# Design review: a minibinder against an iron-molybdenum cofactor biosynthesis domain protein

The target was a dinitrogenase iron-molybdenum cofactor biosynthesis domain-containing protein from Syntrophomonadaceae, and the sequence used may represent one domain of it. The site was a largely helical surface, against which a 94-residue minibinder laid its β-strands.

Target sequence: MSKKIAVCSADSTPSSPVEGRFGRCKCFMLWDPETKQYEPLANTGPEAEHGAGTGAVQALIRNNVGMVISQRVGPKAYAALEVAGIKVFAGAGGKTVEEARQSYEAGELHELLTPNA

Starting binder: DALVDRLLGFGDYYDLDLLTLDDREYAFLLEAENEEEQREIVRIVKDIVRRMAEEDPDFELLSERETDEDGIHRITYTYRLGGEVYILYVAVFR

Co-folded model of the target and the binder:
């Protein structure tokens, strides 16, 4: 079963700009490689800053996400993603969600191996 | 899970986040304000696990692995509870 690609997004469409900060992402645009469709997943935890990133990771786990496209990930969020086995890719700054997903599939993004925020 | 439930009760007093990673696999993430609080949190977590092992005949601690790097104290517990094997990751950040 193929895992989904989550793109941190400023809005809820594939033409939305990528949101560079994982913890501030209002929406994840989930790309399902089997159906070739996007589904918006609202980041429903405008929680205190301590909970916002971890609640987001739980939602990604529940939605069978295998990787996230973002630019900046703090230590707590990165630790959560790491234990969940969710990889992080960066390098899509200035792109739309669709462009970022295409760049990932073209091998043009870089995997983050440590937190960088 | 009786261990998870005990740790959640403790977490009401600290900024604790629980992740359910898979069946029988959990992560607890806690922030400490400083190194002293980090050590206190770690001590309390270890005491809870120890008391669980002493008091609950259905609980058996199978392994405990620990690292302390880059301001993060990590403990990985593997345990049996009621015939099933569980993994609990604990990370305490300062």
């Amino acid at each position: 079963m193929s895992k989904k690609i989550a793109v941190c997004s400023a809005d809820s469409t594939p033409s939305s700009p990528v949101e560079g900060r994982f913890g501030r992402c209002k929406c994840f645009m989930l790309w399902d490689p089997e159906t070739k469709q996007y589904e918006p997943l609202a980041n429903t935890g405008p929680e205190a800053e301590h909970g916002a990133g971890t609640g987001a990771v739980q939602a990604l786990i529940r939605n069978n996400v295998g990787m996230v496209i973002s630019q900046r990930v703090g230590p707590k969020a990165y630790a959560a993603l790491e234990v969940a086995g969710i990889k992080v890719f960066a390098g899509a700054g200035g792109k739309t969600v669709e462009e970022a997903r295409q760049s990932y599939e073209a091998g043009e993004l870089h995997e983050l191996l440590t937190p960088n925020a | 899970d009786a261990l998870v439930d005990r740790l959640l009760g403790f977490g009401d007093y600290y900024d604790l986040d629980l992740l359910t990673l898979d069946d029988r696999e959990y992560a607890f993430l806690l922030e400490a304000e400083n190194e002293e609080e980090q050590r206190e949190i770690v001590r309390i977590v270890k005491d809870i696990v120890r008391r669980m092992a002493e008091e609950d005949p259905d609980f058996e601690l199978l392994s405990e692995r620990e690292t302390d790097e880059d301001g993060i104290h990590r403990i990985t517990y593997t345990y049996r509870l009621g015939g099933e094997v569980y993994i609990l990751y604990v990370a305490v950040f300062r």

Every structure and every judgment about binding here came from computation, not from experimental measurement.

In the starting model, binder strands 1, 2 and 5 faced two stretches of the target, Thr54 to Gln58 and Lys76 to Ala84. Each round made one mutation in the incumbent, the best binder so far, and the mutation was carried forward only if the variant ranked higher.

## Strand 1 and the preceding loop

In round 1, Asp17Pro was predicted to impair binding. The aspartate on binder strand 1 had rested against target Thr54 and Lys76 and formed a salt bridge with the lysine. With proline, the binder could not be placed reliably on the target. Proline lacks both the charge and a backbone NH, so the lost ion pair, a distorted strand or both may have been responsible.

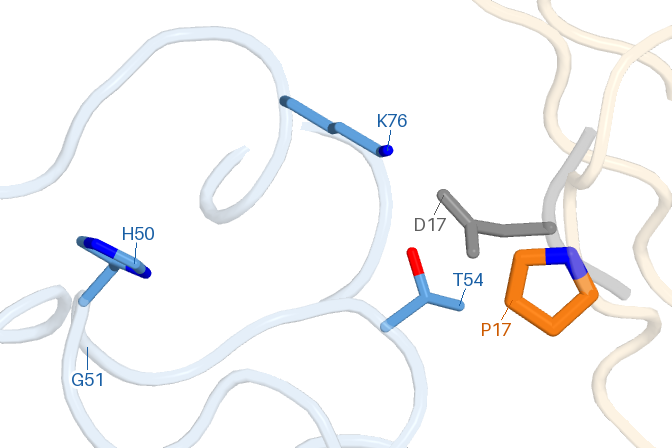
Asp17Pro is shown with the old side chain in gray, the new one in orange, and target His50, Gly51, Thr54 and Lys76 in blue. In every panel, a dashed line is a polar contact in that particular model; the description keeps to bonds found in a majority of the models.

Asp15Glu, in round 2, was predicted to be tolerated, without any gain. This binder loop residue had only grazed target His50 and Lys76, and the longer glutamate grazed Lys76 alone. The extra reach produced no firm interaction, and the starting design remained the incumbent.

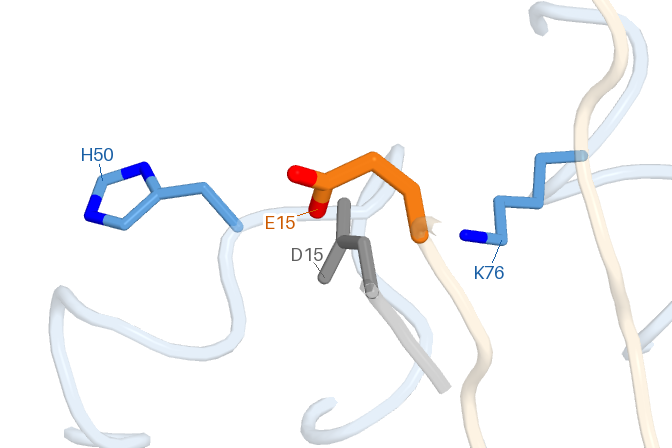
Asp15Glu is shown beside target His50 and Lys76.

Round 3 tried Leu19Asn, which ranked lower. From strand 1, the leucine had spanned both stretches of the site, contacting target Thr54, Val57, Gln58 and Ala80. The variant gave no dependable model of the complex. A polar amide was probably a poor substitute on a patch rich in methyl groups, where it would shed water with little hydrogen bonding in return.

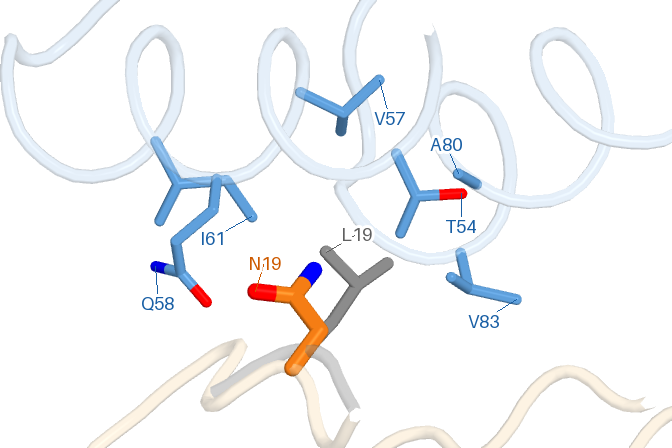
Leu19Asn is overlaid on the earlier design's pose, among target Thr54, Val57, Gln58, Ile61, Ala80 and Val83.

Leu21Ile was predicted to improve binding in round 4, and the variant became the incumbent. Leucine at this strand 1 position had lain against target Val83 and Ala84, whereas isoleucine engaged only Val83, so the contacts did not explain the gain. One possibility is that isoleucine, being branched at its β-carbon, better suited the strand conformation.

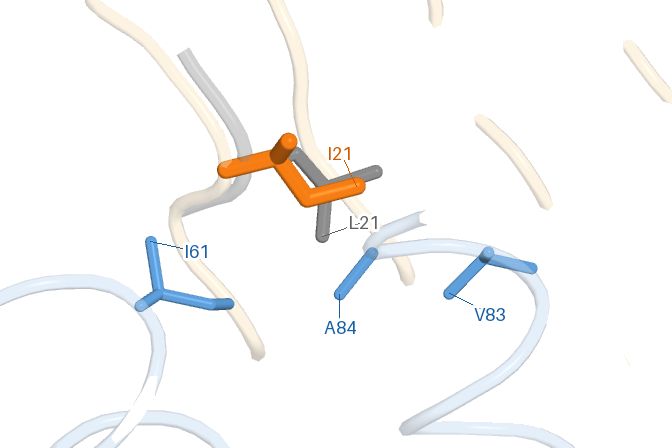
Leu21Ile is shown with target Ile61, Val83 and Ala84.

## Across the binder's sheet

In round 5, Ala91Phe ranked far higher and was carried forward alongside Ile21. The alanine on binder strand 5 had made no consistent contact with the target, while the phenylalanine reached target Ala79 and Val83. The ring probably filled space that a methyl group had left open, burying more of the nonpolar helix surface.

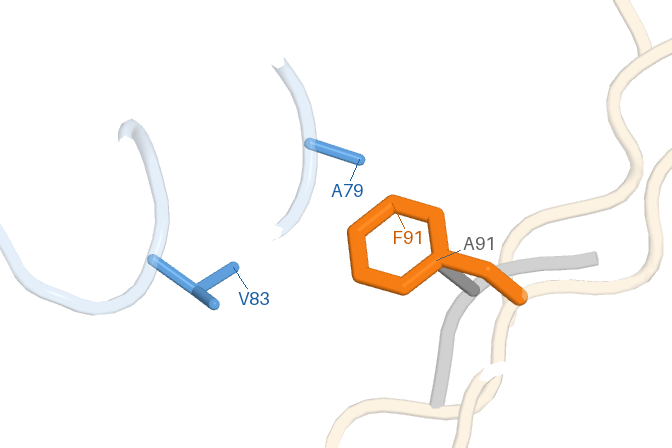
Ala91Phe is shown facing target Ala79 and Val83.

Ala27Leu ranked about level with the incumbent in round 6 and was not kept. Alanine on strand 2 had only brushed target Val83, and leucine settled against both Ala80 and Val83. However, binder Leu19 lost its contacts with target Gln58, Ile61 and Ala80. The larger side chain seemed to redistribute the packing without adding to it overall.

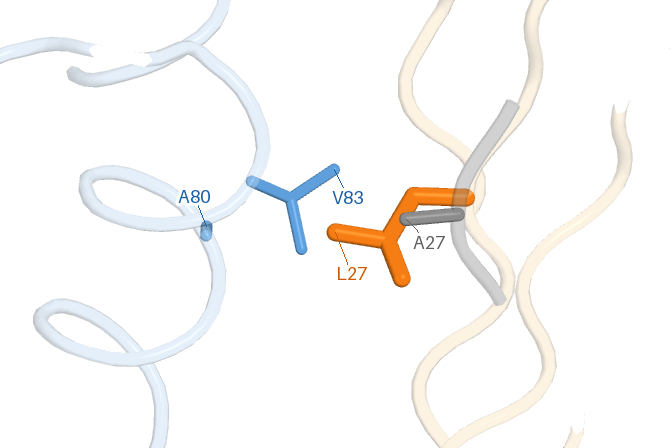
Ala27Leu is shown next to target Ala80 and Val83.

Round 7 introduced Leu18Val, which was predicted to be tolerated and left the incumbent in place. Both side chains made only glancing contact with target Thr54 and Gln58, although binder Ile21 lost a contact it had by then made with target Ala84. Side chains alternate between the faces of a strand, so position 18 probably pointed away from the surface that binder Asp17 and Leu19 engaged.

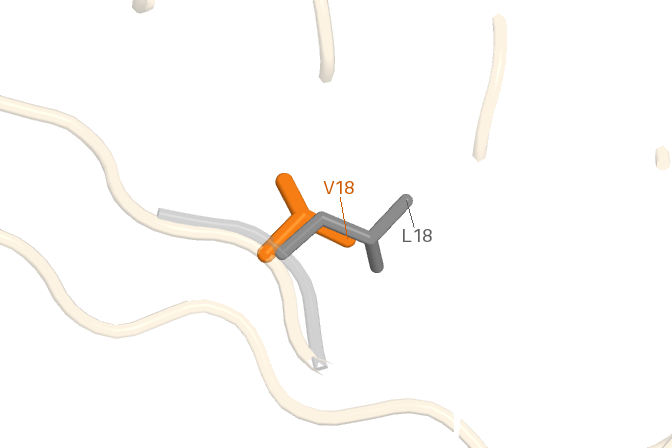
Leu18Val is shown with no target residue near enough to be drawn.

## The binder's acidic side chains

Glu31Gln, in round 8, left the ranking essentially unchanged, and Glu31 stayed. The strand 2 glutamate had lain against target Lys76 and formed a salt bridge with it. Glutamine held no lasting target contact, and binder Ile21 also slipped off target Ala84. This ion pair appeared dispensable, perhaps because binder Asp17 still offered the lysine a negative charge.

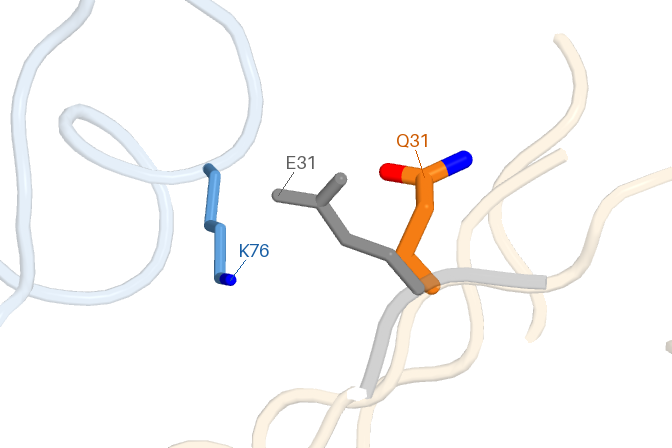
Glu31Gln is shown with target Lys76.

The Asp17Thr variant of round 9 was predicted to bind much more weakly. In the incumbent, the aspartate contacted target Gly51, Thr54 and Lys76, with a hydrogen bond to Thr54 and a salt bridge to Lys76. Threonine kept just a faint contact with Thr54, and binder Ile21 lost target Ala84. A short, neutral hydroxyl side chain apparently could not replace a carboxylate that served both polar partners.

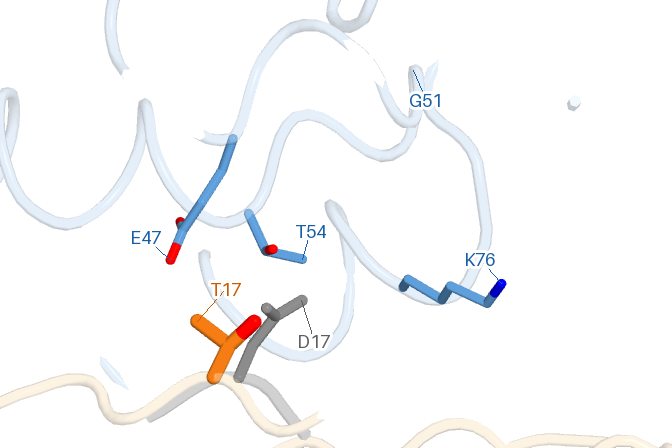
Asp17Thr is shown among target Glu47, Gly51, Thr54 and Lys76.

Round 10 repeated Asp15Glu on the current incumbent, and it ranked about the same, so it was not adopted. Neither loop residue held a stable contact with the target. Binder Asp17 and Glu31 lost their close packing against target Lys76 at no evident cost, which suggested some latitude in exactly how the lysine lay.

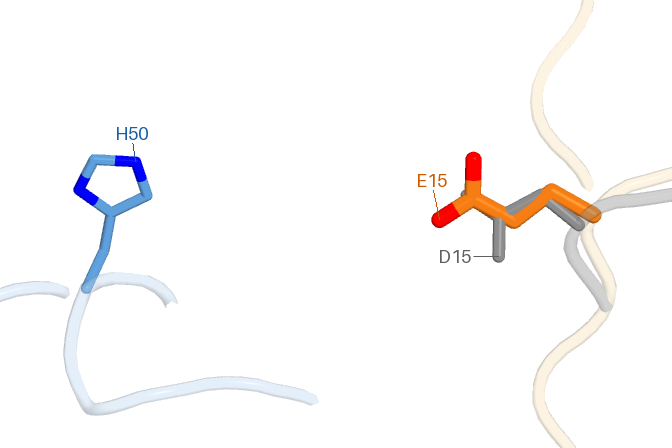
Asp15Glu is shown near target His50.

## Around target Val83 and Gln58

In round 11, the reversion Ile21Leu was predicted to impair binding, and Ile21 was retained. Both isomers contacted target Val83 and Ala84, so the contacts again offered no explanation. The result agreed with round 4, now with binder Phe91 present, and pointed to side-chain shape or strand preference as the likely difference.

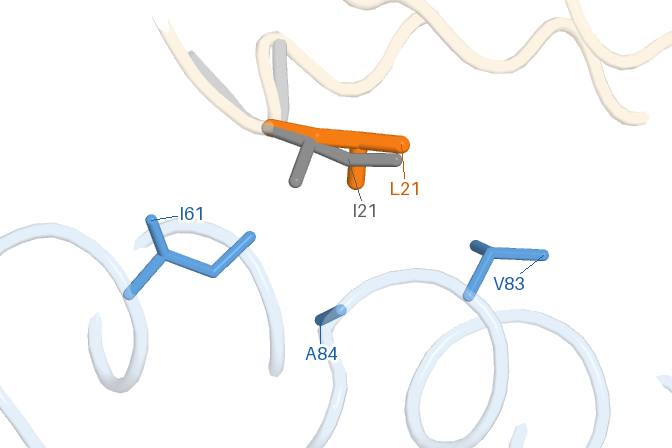
Ile21Leu is shown beside target Ile61, Val83 and Ala84.

Phe91Ile ranked lower in round 12. Where the ring had pressed against target Ala79 and Val83, isoleucine scarcely reached either. Taken with the original alanine, this suggested that nonpolar character alone was not enough at binder position 91, and that the reach or broad face of phenylalanine mattered.

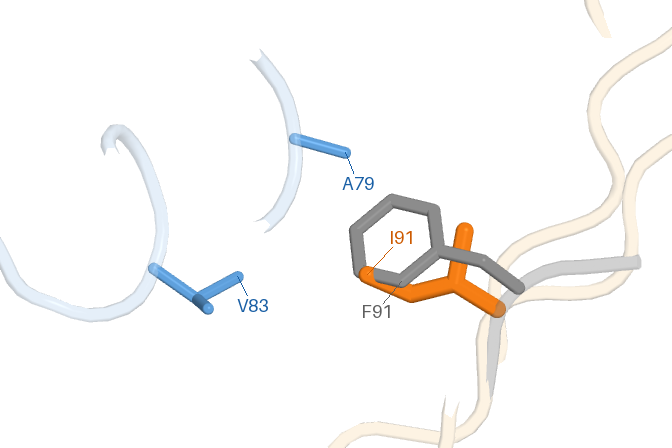
Phe91Ile is shown with target Ala79 and Val83.

Thr20Val, in round 13, was predicted to be neutral and was not carried forward. This strand 1 residue formed a hydrogen bond to target Gln58 through its backbone, and valine preserved it. Exchanging a hydroxyl for a methyl probably mattered little because the bond did not use the side chain and the branched shape was retained.

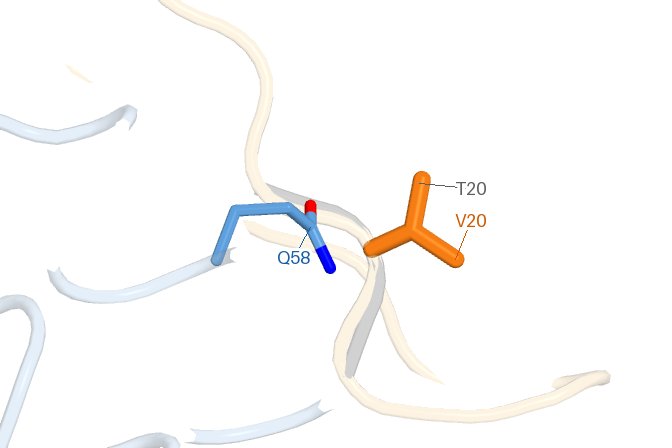
Thr20Val is shown next to target Gln58.

Round 14 brought Ala27Tyr, which was predicted to be severely damaging. The alanine had sat just within reach of target Val83, and with tyrosine no trustworthy binding arrangement emerged. Because leucine had been tolerated here, the position could evidently take some added bulk. The long, rigid phenol may have exceeded that room or buried its hydroxyl unfavorably.

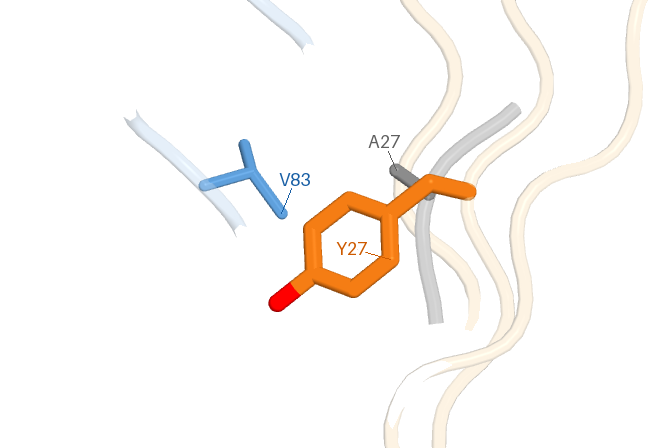
Ala27Tyr is shown with target Val83.

## Around target Lys76 and Thr54

In round 15, Phe93Asn ranked far lower. The phenylalanine on binder strand 5 had covered target Pro75, Lys76 and Ala79. Asparagine merely skimmed Pro75 and Lys76, and binder Ile21 lost its contact with target Ala84. The small amide probably left exposed the nonpolar surface formed by the proline ring, the lysine's hydrocarbon stem and the alanine methyl.

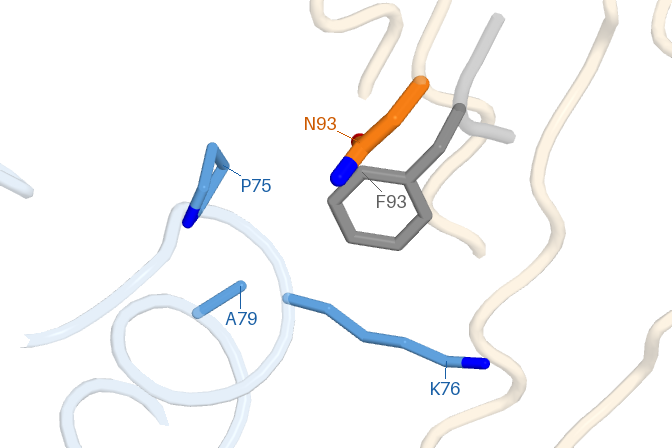
Phe93Asn is shown facing target Pro75, Lys76 and Ala79.

Phe93Trp, in round 16, was predicted to impair binding greatly. Tryptophan stayed against target Lys76 but gave up the contacts that phenylalanine had made with Pro75 and Ala79. Since a small polar residue and a larger aromatic one both fared poorly, this position seemed to depend on the particular fit of the phenyl ring.

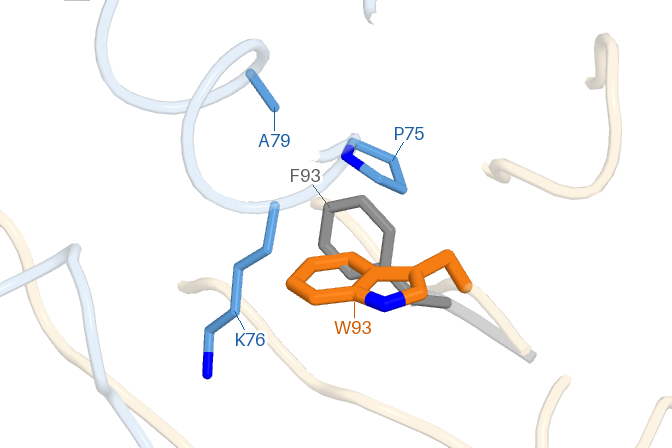
Phe93Trp is shown beside target Pro75, Lys76 and Ala79.

With Leu29Asp in round 17, the binder was predicted to bind far more weakly. The strand 2 leucine had rested on target Lys76, and aspartate kept that contact while adding a hydrogen bond to target Thr54. Elsewhere, binder Asp17 lost its packing against Lys76, and binder Phe93 came away from target Pro75 and Ala79. Partly burying another negative charge near Asp17 may have disturbed these neighbors at a cost the new bond could not repay.

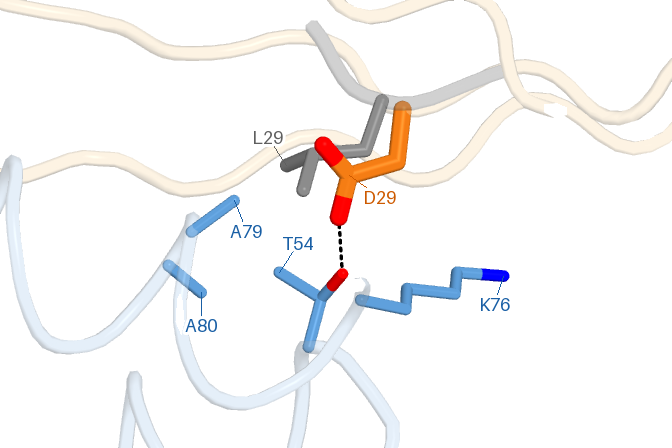
Leu29Asp is shown among target Thr54, Lys76, Ala79 and Ala80.

Asp17Gly ranked lower in round 18. Removing the side chain eliminated the salt bridge to target Lys76, the hydrogen bond to Thr54 and the contact with Gly51, leaving only a light touch on Thr54. Binder Leu19 also lost target Ile61. Proline, threonine and glycine differ widely in backbone preference, so the missing carboxylate was the simplest shared explanation for their results.

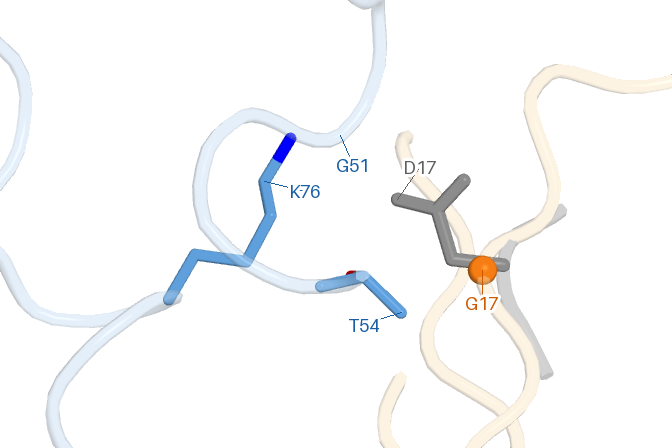
Asp17Gly is shown with target Gly51, Thr54 and Lys76.

## The interface as a whole

The best design combined Leu21Ile/Ala91Phe. It ranked far higher than the starting binder, and its interface was predicted with confidence.

Final binder: DALVDRLLGFGDYYDLDLLTIDDREYAFLLEAENEEEQREIVRIVKDIVRRMAEEDPDFELLSERETDEDGIHRITYTYRLGGEVYILYVFVFR

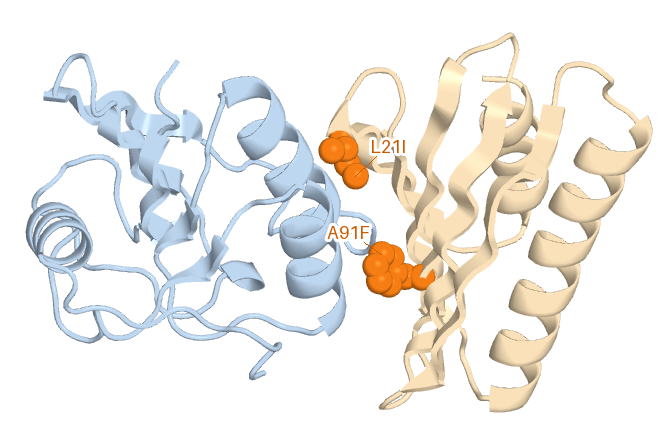
The whole final complex is shown with the target in pale blue, the binder in pale orange, and the side chains that differ from the start as orange spheres.

The predictions favored a closely fitted nonpolar sheet face with one well-placed acid. On the binder, that meant aspartate at 17 for target Thr54 and Lys76, leucine at 19 spanning target Val57 and Ala80, isoleucine at 21 against target Val83 and Ala84, and leucine at 29 alongside Lys76. Phenylalanine was preferred both at 91, over target Ala79 and Val83, and at 93, over target Pro75, Lys76 and Ala79.

Binder positions 15, 18, 20 and 31 accepted conservative mutations without predicted benefit. In the final model, binder Arg74 also formed a salt bridge with target Glu82, and binder Tyr89 contacted target Val83, but neither position was tested.

The predictions argued against removing the carboxylate at binder position 17, putting small polar or charged residues at 19, 29 or 93, and shrinking the side chain at 91. They also disfavored tyrosine at 27 and tryptophan at 93. Added bulk was favored only at 91, where it reached nonpolar target surface that the original side chain had missed.